Side-chain replacements in a minibinder against a bacterial aldo/keto reductase

The target is a bacterial aldo/keto reductase: METMNWRPLTQNIRVSPLGLGTVKFGRNEQVKYPESFELPSDGDIHRLLDTAREAGVNLLDTAPAYGASEERLGRLLAERGETDDWVLSSKAGEEFADGESRFDFSPDAIRRSVERSLRRLGRERLELLLLHSDGDDTRILRESGAVEVLRELRDAGKLGAIGVSSKTVEGGRLAIELGLDAVMVAYNPGYREEEPVLDAAAAAGRAVLVKKALGSGWGIRDTGGGGPDPGRVAESFRFVFAHPATTAVIVGTLNPENLAANARYVDEATREGADLTPNSRIP

The starting design is a 69-residue minibinder: SKVILFVPEDKIDKDARMFLRFLEEKFPDHTIVVDPDGKTVFLFSPNGNYFEFDPEFFDYDDDILKELQ

Structure prediction before any mutation:
């Protein structure tokens, strides 16, 4: 079985086209969800990580806003002897404490947040750090001083790449204009509004991480009410990877079977795109 | 679906807007309400059951989709 073709996040960092989101590793409090869930056991997470490695996934996406996720992940990766084996993406600017999200993009807060994430994850360096936008992308990017701190930390060797998980098209485009390495956006057949951000990233040779790739409901009506048809899942990944800017998709399943299936669909979508529509970021 | 909004759609959080479109397509006979905060979404079945979501945290590959008749 062939592994997924890894692709450049930067010239020095390569990632699988599927990344594993980890919010559910650490947060089930103050999340409105139809049924409350218990956090997975350590054994469940180890099995999920085994499946991810077997499928060729090397990208893990976490954040301070994800409850205990960073601390759990750091501990579990250390137990596996894998602390340095993964591409780790985390975030700064949003904290979750005492049942509430709080945002602070001041230089001191961003520096403290990154240093805390490094300690929690057991790392001297993170491959990617994203500003976790509160919606006011322009203020965060132009006025808060946060970007300057991220550049300083990258120059000091504590971050490999810097970016933003933006909330607006204008913010995503501004991040590219300012020379950030990556943006995280939503993109799927039913939500194309951020395509101008992907277009700008493609033109500038910057990376895009796509969340909510499976957020289209297409095909559900055809099946009489079950979950997404597997063919429609595959089509969603093909749509997302047809855009030349798409570097990776982030999916946050706790189910190893879904993870493995998604890895197969993503591998197929990226091989098909390479044959028909090359997924190149820089000419 | 019947959709009830308390703020203009362009003032709703992007994750909630995306989720609203998903629910409209998946549940044509349900009622969808976006809370005045523009972020929380409710899905009401015709039989009176309802579900409450924080769309930002919703994973569209989640097995719970099978439970949302």
């Amino acid at each position: 079985m062939e592994t997924m073709n890894w692709r450049p996040l930067t010239q020095n960092i390569r990632v699988s086209p599927l990344g594993l989101g980890t919010v559910k590793f650490g947060r089930n409090e103050q999340v409105k969800y139809p049924e409350s869930f218990e956090l997975p056991s350590d054994g469940d997470i180890h099995r999920l990580l085994d499946t991810a490695r077997e499928a060729g996934v090397n990208l893990l996406d976490t954040a301070p806003a994800y409850g205990a996720s960073e601390e759990r992940l750091g501990r579990l990766l250390a137990e596996r002897g894998e602390t340095d084996d993964w591409v780790l993406s985390s975030k700064a600017g949003e904290e979750f404490a005492d049942g509430e999200s709080r945002f602070d993009f001041s230089p001191d807060a961003i520096r403290r947040s990154v240093e805390r994430s490094l300690r929690r994850l057991g790392r001297e360096r993170l491959e990617l750090l994203l500003l976790h936008s509160d919606g006011d992308d322009t203020r965060i990017l132009r006025e808060s001083g946060a970007v300057e701190v991220l550049r300083e930390l990258r120059d000091a060797g504590k971050l490999g790449a810097i970016g933003v998980s933006s909330k607006t098209v204008e913010g995503g485009r501004l991040a590219i204009e300012l020379g950030l390495d990556a943006v995280m956006v939503a993109y799927n057949p039913g939500y194309r509004e951020e395509e101008p951000v992907l277009d700008a990233a493609a033109a500038a040779g910057r990376a895009v991480l796509v969340k909510k790739a499976l957020g289209s409901g297409w095909g559900i009506r055809d099946t009489g009410g079950g979950g997404p048809d597997p063919g429609r899942v595959a089509e969603s990944f093909r749509f997302v990877f047809a855009h030349p800017a798409t570097t990776a998709v982030i999916v946050g399943t706790l189910n190893p079977e879904n993870l493995a299936a998604n890895a197969r669909y993503v591998d197929e979508a990226t091989r098909e795109g390479a044959d028909l529509t090359p997924n190149s970021r820089i000419p | 679906s019947k959709v009830i909004l308390f703020v203009p759609e362009d003032k709703i959080d992007k994750d909630a807007r995306m989720f609203l479109r998903f629910l409209e397509e998946k549940f044509p006979d349900h009622t969808i309400v976006v809370d005045p905060d523009g972020k929380t979404v409710f899905l009401f079945s015709p039989n009176g059951n309802y579900f409450e979501f924080d769309p930002e945290f919703f994973d569209y590959d989640d097995d719970i989709l099978k439970e949302l008749q």

The site consists largely of target loops. The binder's first helix lies along the target's Lys167, Tyr191, Glu193 and Ile220. Its fourth strand and the following loop run past target residues 31 to 34 and Lys212, and its second helix reaches the target's Leu214 and Asn258. All structures and binding outcomes here are computed, and none has been measured. Each mutant is made from, and compared with, the best design so far.

For R17Y, the predicted outcome is a loss of affinity. Arg17, in the binder's first helix, only grazes the target's Tyr191, and the mutant has no reliable placement on the target. So faint a starting contact does little to explain the loss.

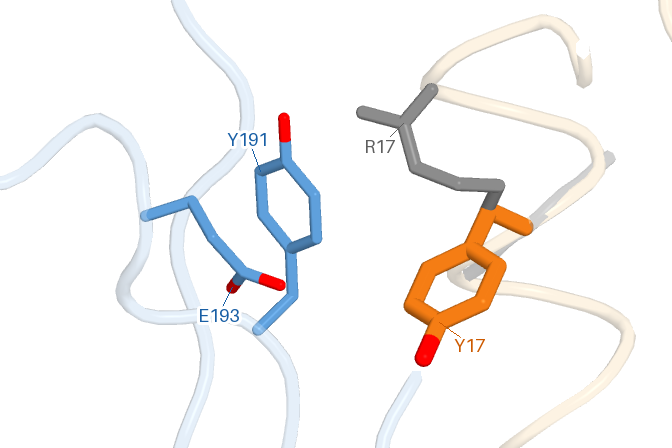
R17Y laid onto the earlier pose near target Tyr191 and Glu193, with the old side chain gray, the new one orange and target residues blue. These views use one predicted model apiece and draw its polar contacts as dashes; the discussion ignores those that don't recur across predictions.

The predicted consequence of F22Y/E24D/E56K is greatly weakened binding. In the binder, Phe22 rests on target Ile220, Glu24 has no lasting contact, and Glu56 lies near target Glu94 while its backbone hydrogen-bonds to target Lys212. Reversing the charge at 56 might relieve repulsion, but it also brings a lysine toward Lys212. The mutant finds no convincing pose, and no single replacement can be blamed.

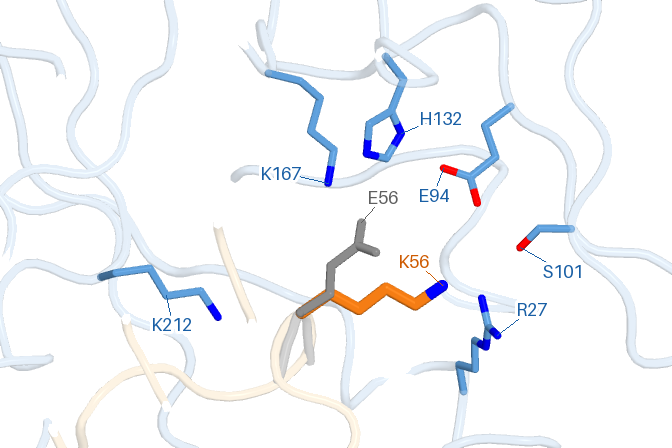
E56K laid onto the earlier pose, with target Glu94, Lys167 and Lys212.

The R17K/Y60W mutant should bind less avidly than the best design so far. Besides altering the marginal Arg17, it enlarges Tyr60, which lies against the target's Lys212, Leu214 and Gly215 from the second helix. An indole may be too bulky there, but the pose is uncertain and the two effects cannot be separated.

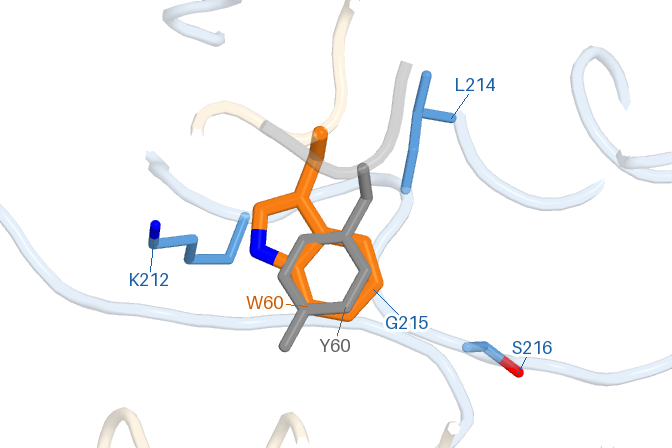
Y60W laid onto the earlier pose, with target Lys212, Leu214 and Gly215.

The E56F/D63Y variant shows reduced binding in the model. Two binder carboxylates become aromatic rings, including Asp63, which hydrogen-bonds to the target's Asn255 and Asn258. Losing those bonds could matter, although the model gives no dependable pose in which to check.

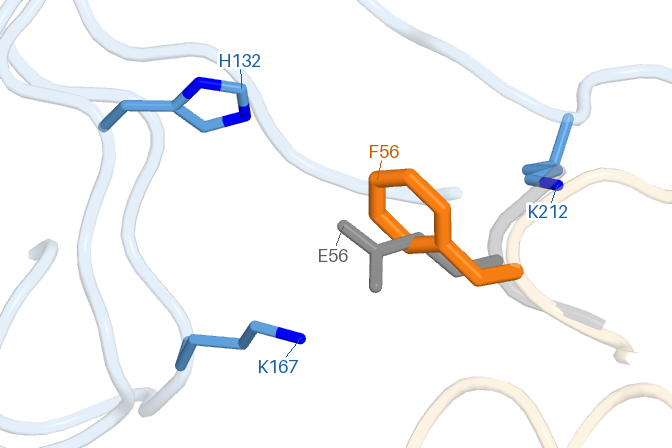
E56F, with target His132, Lys167 and Lys212.

For E25Q/F58Y/D61T, the prediction is lower affinity. The binder's Glu25 touches target Gly217, Phe58 lies on target Tyr33, and Asp61 fits against target Leu214, Val251 and Asn258 while hydrogen-bonding to Asn262. The mutant does not settle on the target, leaving the cause open.

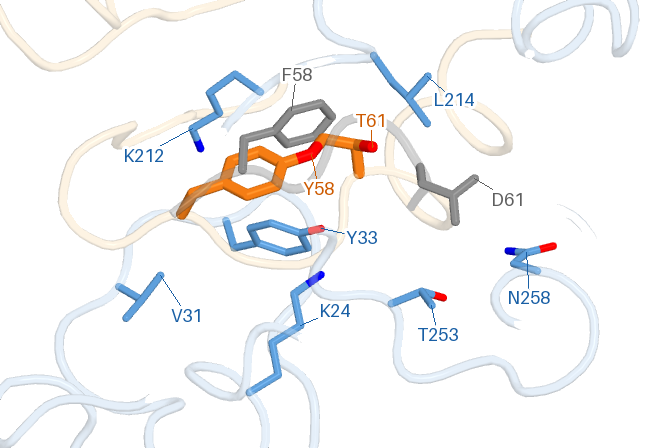
D61T and F58Y laid onto the earlier pose, with target Tyr33, Lys212, Leu214 and Asn258.

The computed consequence of K26N/F51K is strengthened binding. Asn26, in the first helix, keeps the lysine's contact with target Ile220, while Lys51, in the fourth strand, largely gives up the phenylalanine's packing on target Pro34. The binder shifts: its Asp54 trades hydrogen bonds to the target's Lys32 backbone for a salt bridge with Arg27, and its Phe53 moves from target Pro34 to Val31. The benefit may lie in this reseating. Both replacements are carried forward.

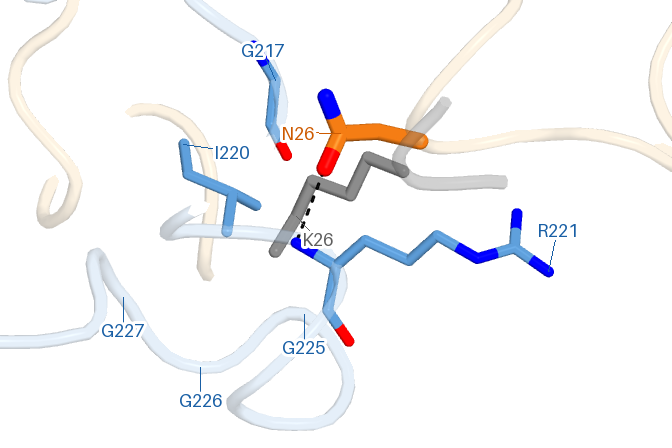
K26N, with target Gly217, Ile220 and Arg221.

The D61Y mutant is expected to bind less avidly than this new best design. In the shifted pose, the binder's Asp61 forms a salt bridge with target Lys24 and touches Thr253. Tyrosine surrenders both and merely brushes target residues 214 to 216, so a charge pair appears to be lost with little packing in return.

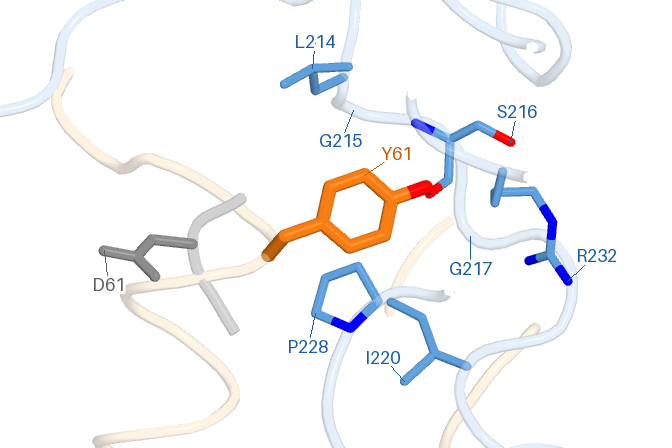
D61Y, with the old binder laid onto the new pose, beside target Leu214, Gly215 and Ser216.

The M18I/D61Y/E67I variant shows improved binding in the model. Ile18, in the first helix, retains methionine's contacts with target Tyr191 and Lys212 but not Ala186, and position 67 has no persistent contact before or after. The binder shifts again, and Tyr61, leaving the aspartate's partners behind, now nestles against the target's Leu214, Trp218, Val233 and Asn258. This mostly hydrophobic patch suits a ring. Since D61Y alone is unfavorable, its companions presumably help it reach the patch, though their shares are unknown. All three are kept.

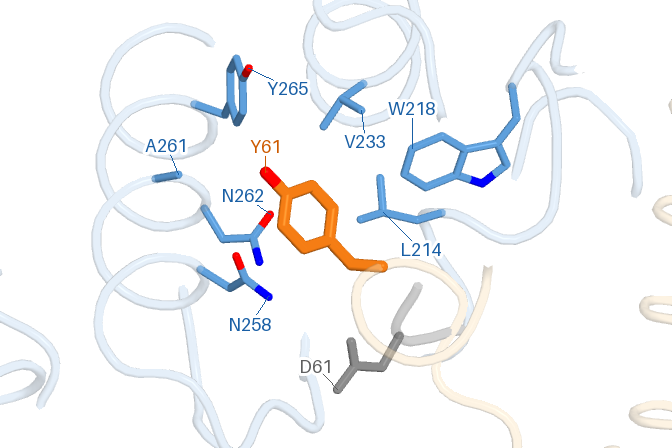
D61Y, with target Leu214, Trp218, Val233 and Asn258.

For K14P, the predicted outcome is a gain of affinity. The binder's Lys14 has a salt bridge to target Glu194 and a hydrogen bond to the Ser166 backbone, but sits close to the positive Lys211. Proline instead packs against target Lys167 and Tyr191, and the binder's Asp59 gains a hydrogen bond to the backbone of target Gly252. Removing the repulsion, with a residue well suited to the start of a helix, plausibly outweighs the lost polar contacts. Pro14 is carried forward.

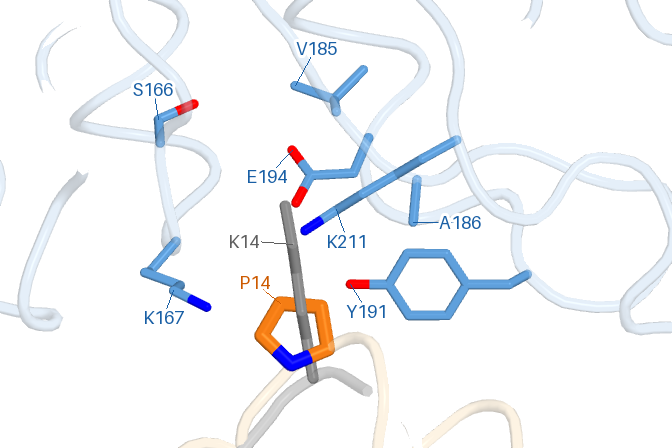
K14P, with target Lys167, Tyr191, Glu194 and Lys211.

The predicted consequence of R21D is weakened binding. From the first helix, Arg21 pairs with target Glu193 and hydrogen-bonds to the Gly190 backbone. Aspartate is too short and wrongly charged to replace either interaction, and hardly reaches Gly190, which probably accounts for the loss.

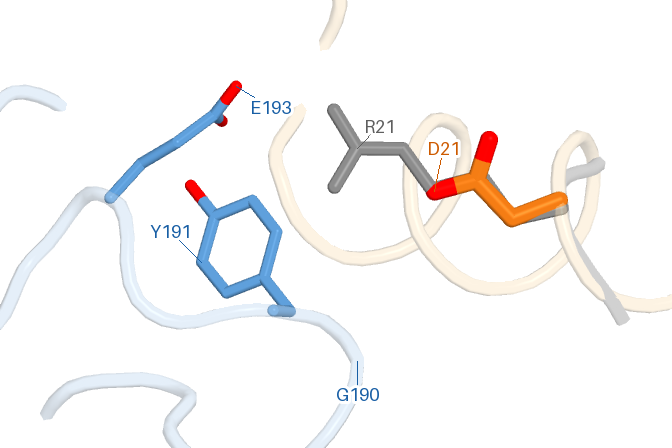
R21D, with target Gly190, Tyr191 and Glu193.

The I18F mutant should bind far less avidly than the best design so far. Phenylalanine keeps isoleucine's contacts with target Tyr191, Lys212 and Gly215 and adds Asn188. New polar contacts appear elsewhere, but the binder's Arg17 and Arg21 lose their hydrogen bonds to target Tyr191 and Gly190. The rigid ring may disturb the seating of the helix, although the contacts alone do not explain so large a drop.

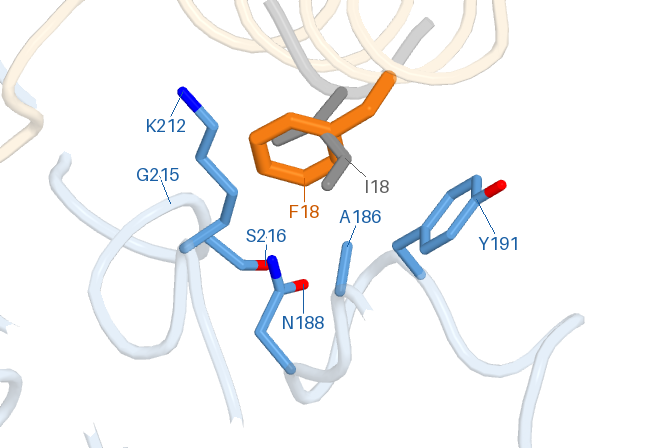
I18F, with target Asn188, Tyr191, Lys212 and Gly215.

The R17L variant shows essentially unchanged binding in the model. The binder's Arg17 now hydrogen-bonds to target Tyr191, and leucine substitutes packing on the same residue. The exchange seems roughly even, and arginine stays.

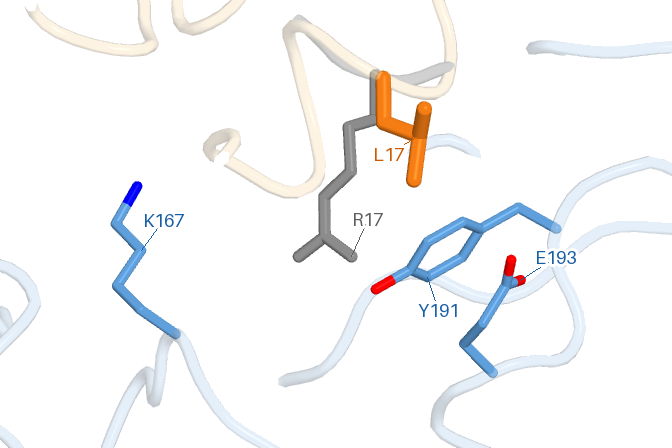
R17L, with target Lys167, Tyr191 and Glu193.

For I64W, the prediction is no real change in affinity. Ile64, in the second helix, lies against the target's Trp218 and Ile220. Tryptophan holds both and extends to Gly225, Gly227 and Pro228, but this glycine-rich stretch may be too flexible to reward the added contact. Isoleucine is retained.

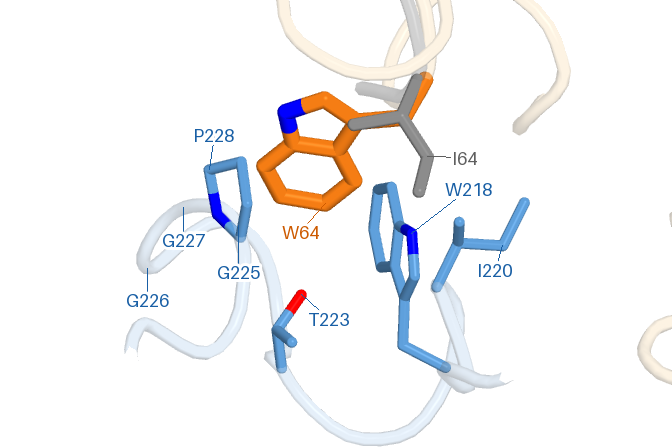
I64W, with target Trp218, Ile220, Gly225, Gly227 and Pro228.

The computed consequence of N26H/Y61M/I64V is much weaker binding. His26 loses the asparagine's packing on target Gly219 and Ile220 and its hydrogen bond to the Ile220 backbone. Met61 leaves the tyrosine's patch around target Leu214 and Val233 for Gly215 and Gly217, and Val64 no longer holds target Trp218 or Ile220. The pose shifts, and with several anchors gone together, the loss cannot be apportioned.

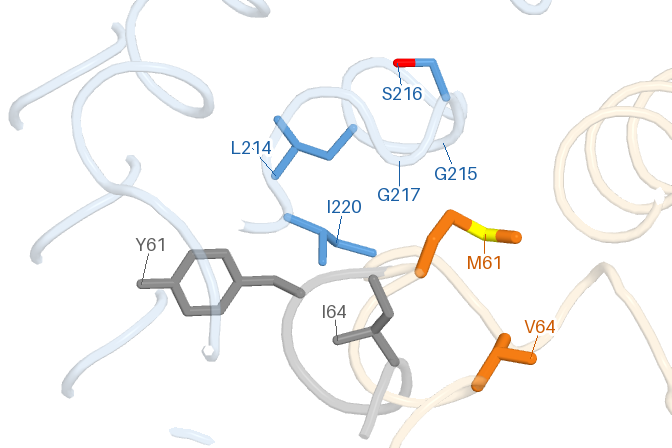
Y61M and I64V, with the old binder laid onto the new pose, beside target Leu214, Gly215, Gly217 and Ile220.

The L65Y mutant should bind about as avidly as the best design so far. In the second helix, leucine's packing on target Thr223 gives way to a glancing contact with Gly225. The position seems peripheral, and leucine remains.

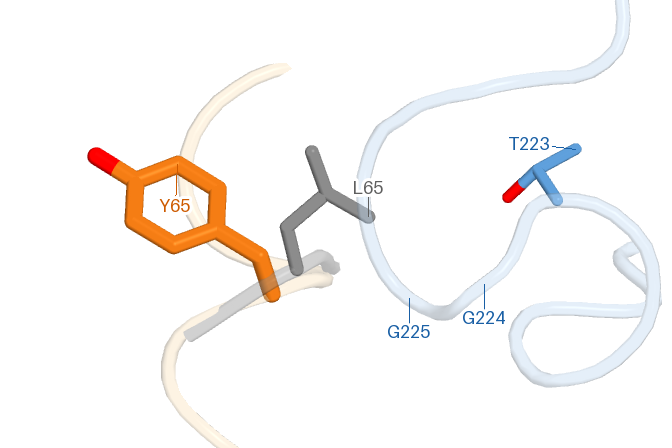
L65Y, with target Thr223, Gly224 and Gly225.

The F58Y/D62S variant shows sharply reduced binding in the model. Tyr58 keeps the backbone hydrogen bond to target Lys212, packs on target residues 32 to 34 and bonds to the Lys32 backbone. Ser62, however, loses the aspartate's hydrogen bonds to target Thr253, Asn258 and the Leu254 backbone, and lies by Ile220 and Pro228 as the binder moves. That broken network is a plausible cause, but the tyrosine could also be pulling the binder out of place.

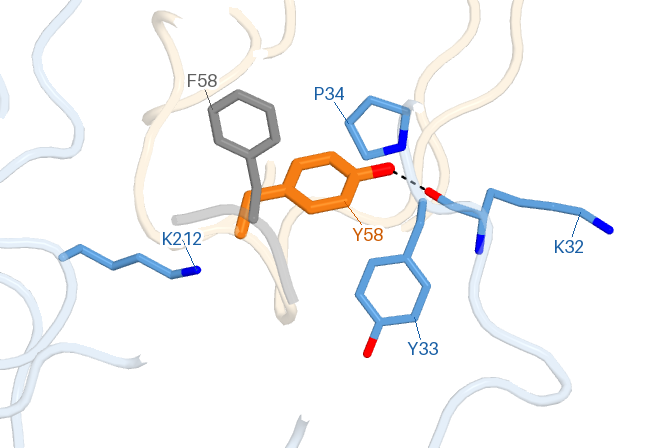
F58Y, with target Lys32, Tyr33, Pro34 and Lys212.

For D15Q/L68R, the predicted outcome is a large loss of affinity. The binder's Asp15 forms a salt bridge with target Lys211 and touches Lys212, while Leu68 rests on target Ile220. The mutant removes a complementary charge and puts a charge into a hydrophobic contact. Either could hurt, and no trustworthy pose emerges.

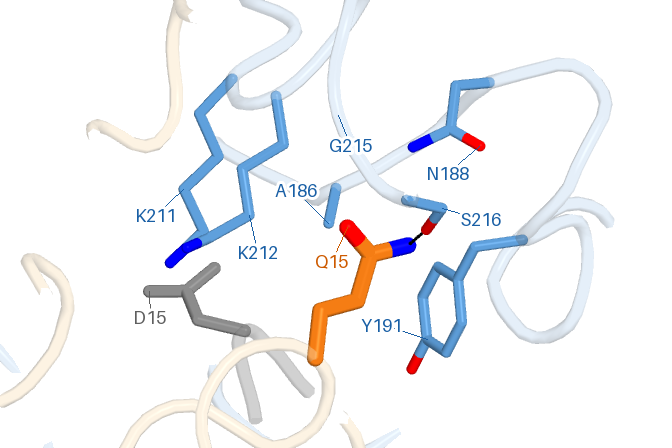
D15Q, with target Tyr191, Lys211 and Lys212.

The best design overall carries K14P/M18I/K26N/F51K/D61Y/E67I and is predicted, in a confidently modelled complex, to bind far better than the start: SKVILFVPEDKIDPDARIFLRFLEENFPDHTIVVDPDGKTVFLFSPNGNYKEFDPEFFDYYDDILKILQ

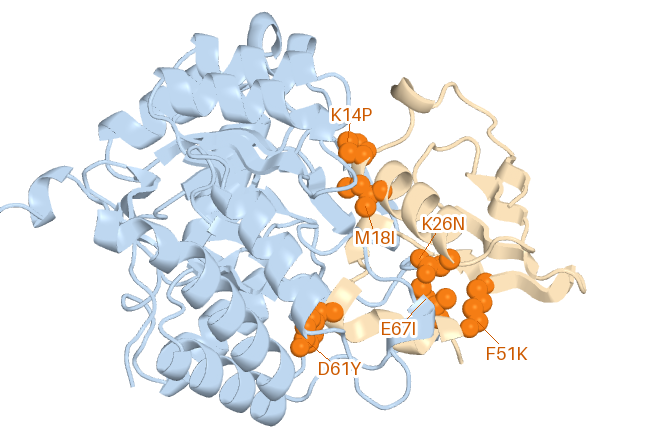
The whole final complex, with the target pale blue, the binder pale orange and side chains that differ from the start as orange spheres.

Along the binder's first helix, the predictions favor proline over lysine at 14, a moderately sized aliphatic residue at 18 against target Tyr191, and arginine at 21 facing target Glu193. Asp13 and Asp15 complement the target's Lys167 and Lys211, and Asn26 bonds to the backbone of target Ile220. That isoleucine is a hydrophobic hub, covered by the binder's Phe22, Phe27, Ile64, Ile67 and Leu68. The binder's loop from 54 to 59 holds the target's Lys32, Lys212 and Gly252, largely through backbone hydrogen bonds.

In the second helix, the models favor Tyr60 on target Leu214, Tyr61 where the pose lets it reach target Leu214 and Val233, and aspartates at 62 and 63 facing target Thr253, Asn258 and Lys24. Support for Asp15, Tyr60, Asp62, Asp63 and Leu68 rests on contacts and combined replacements only. The predictions argue against phenylalanine at 18, aspartate at 21 and, in the starting design, tyrosine at 17, while larger rings at 64 and 65 bring no computed gain.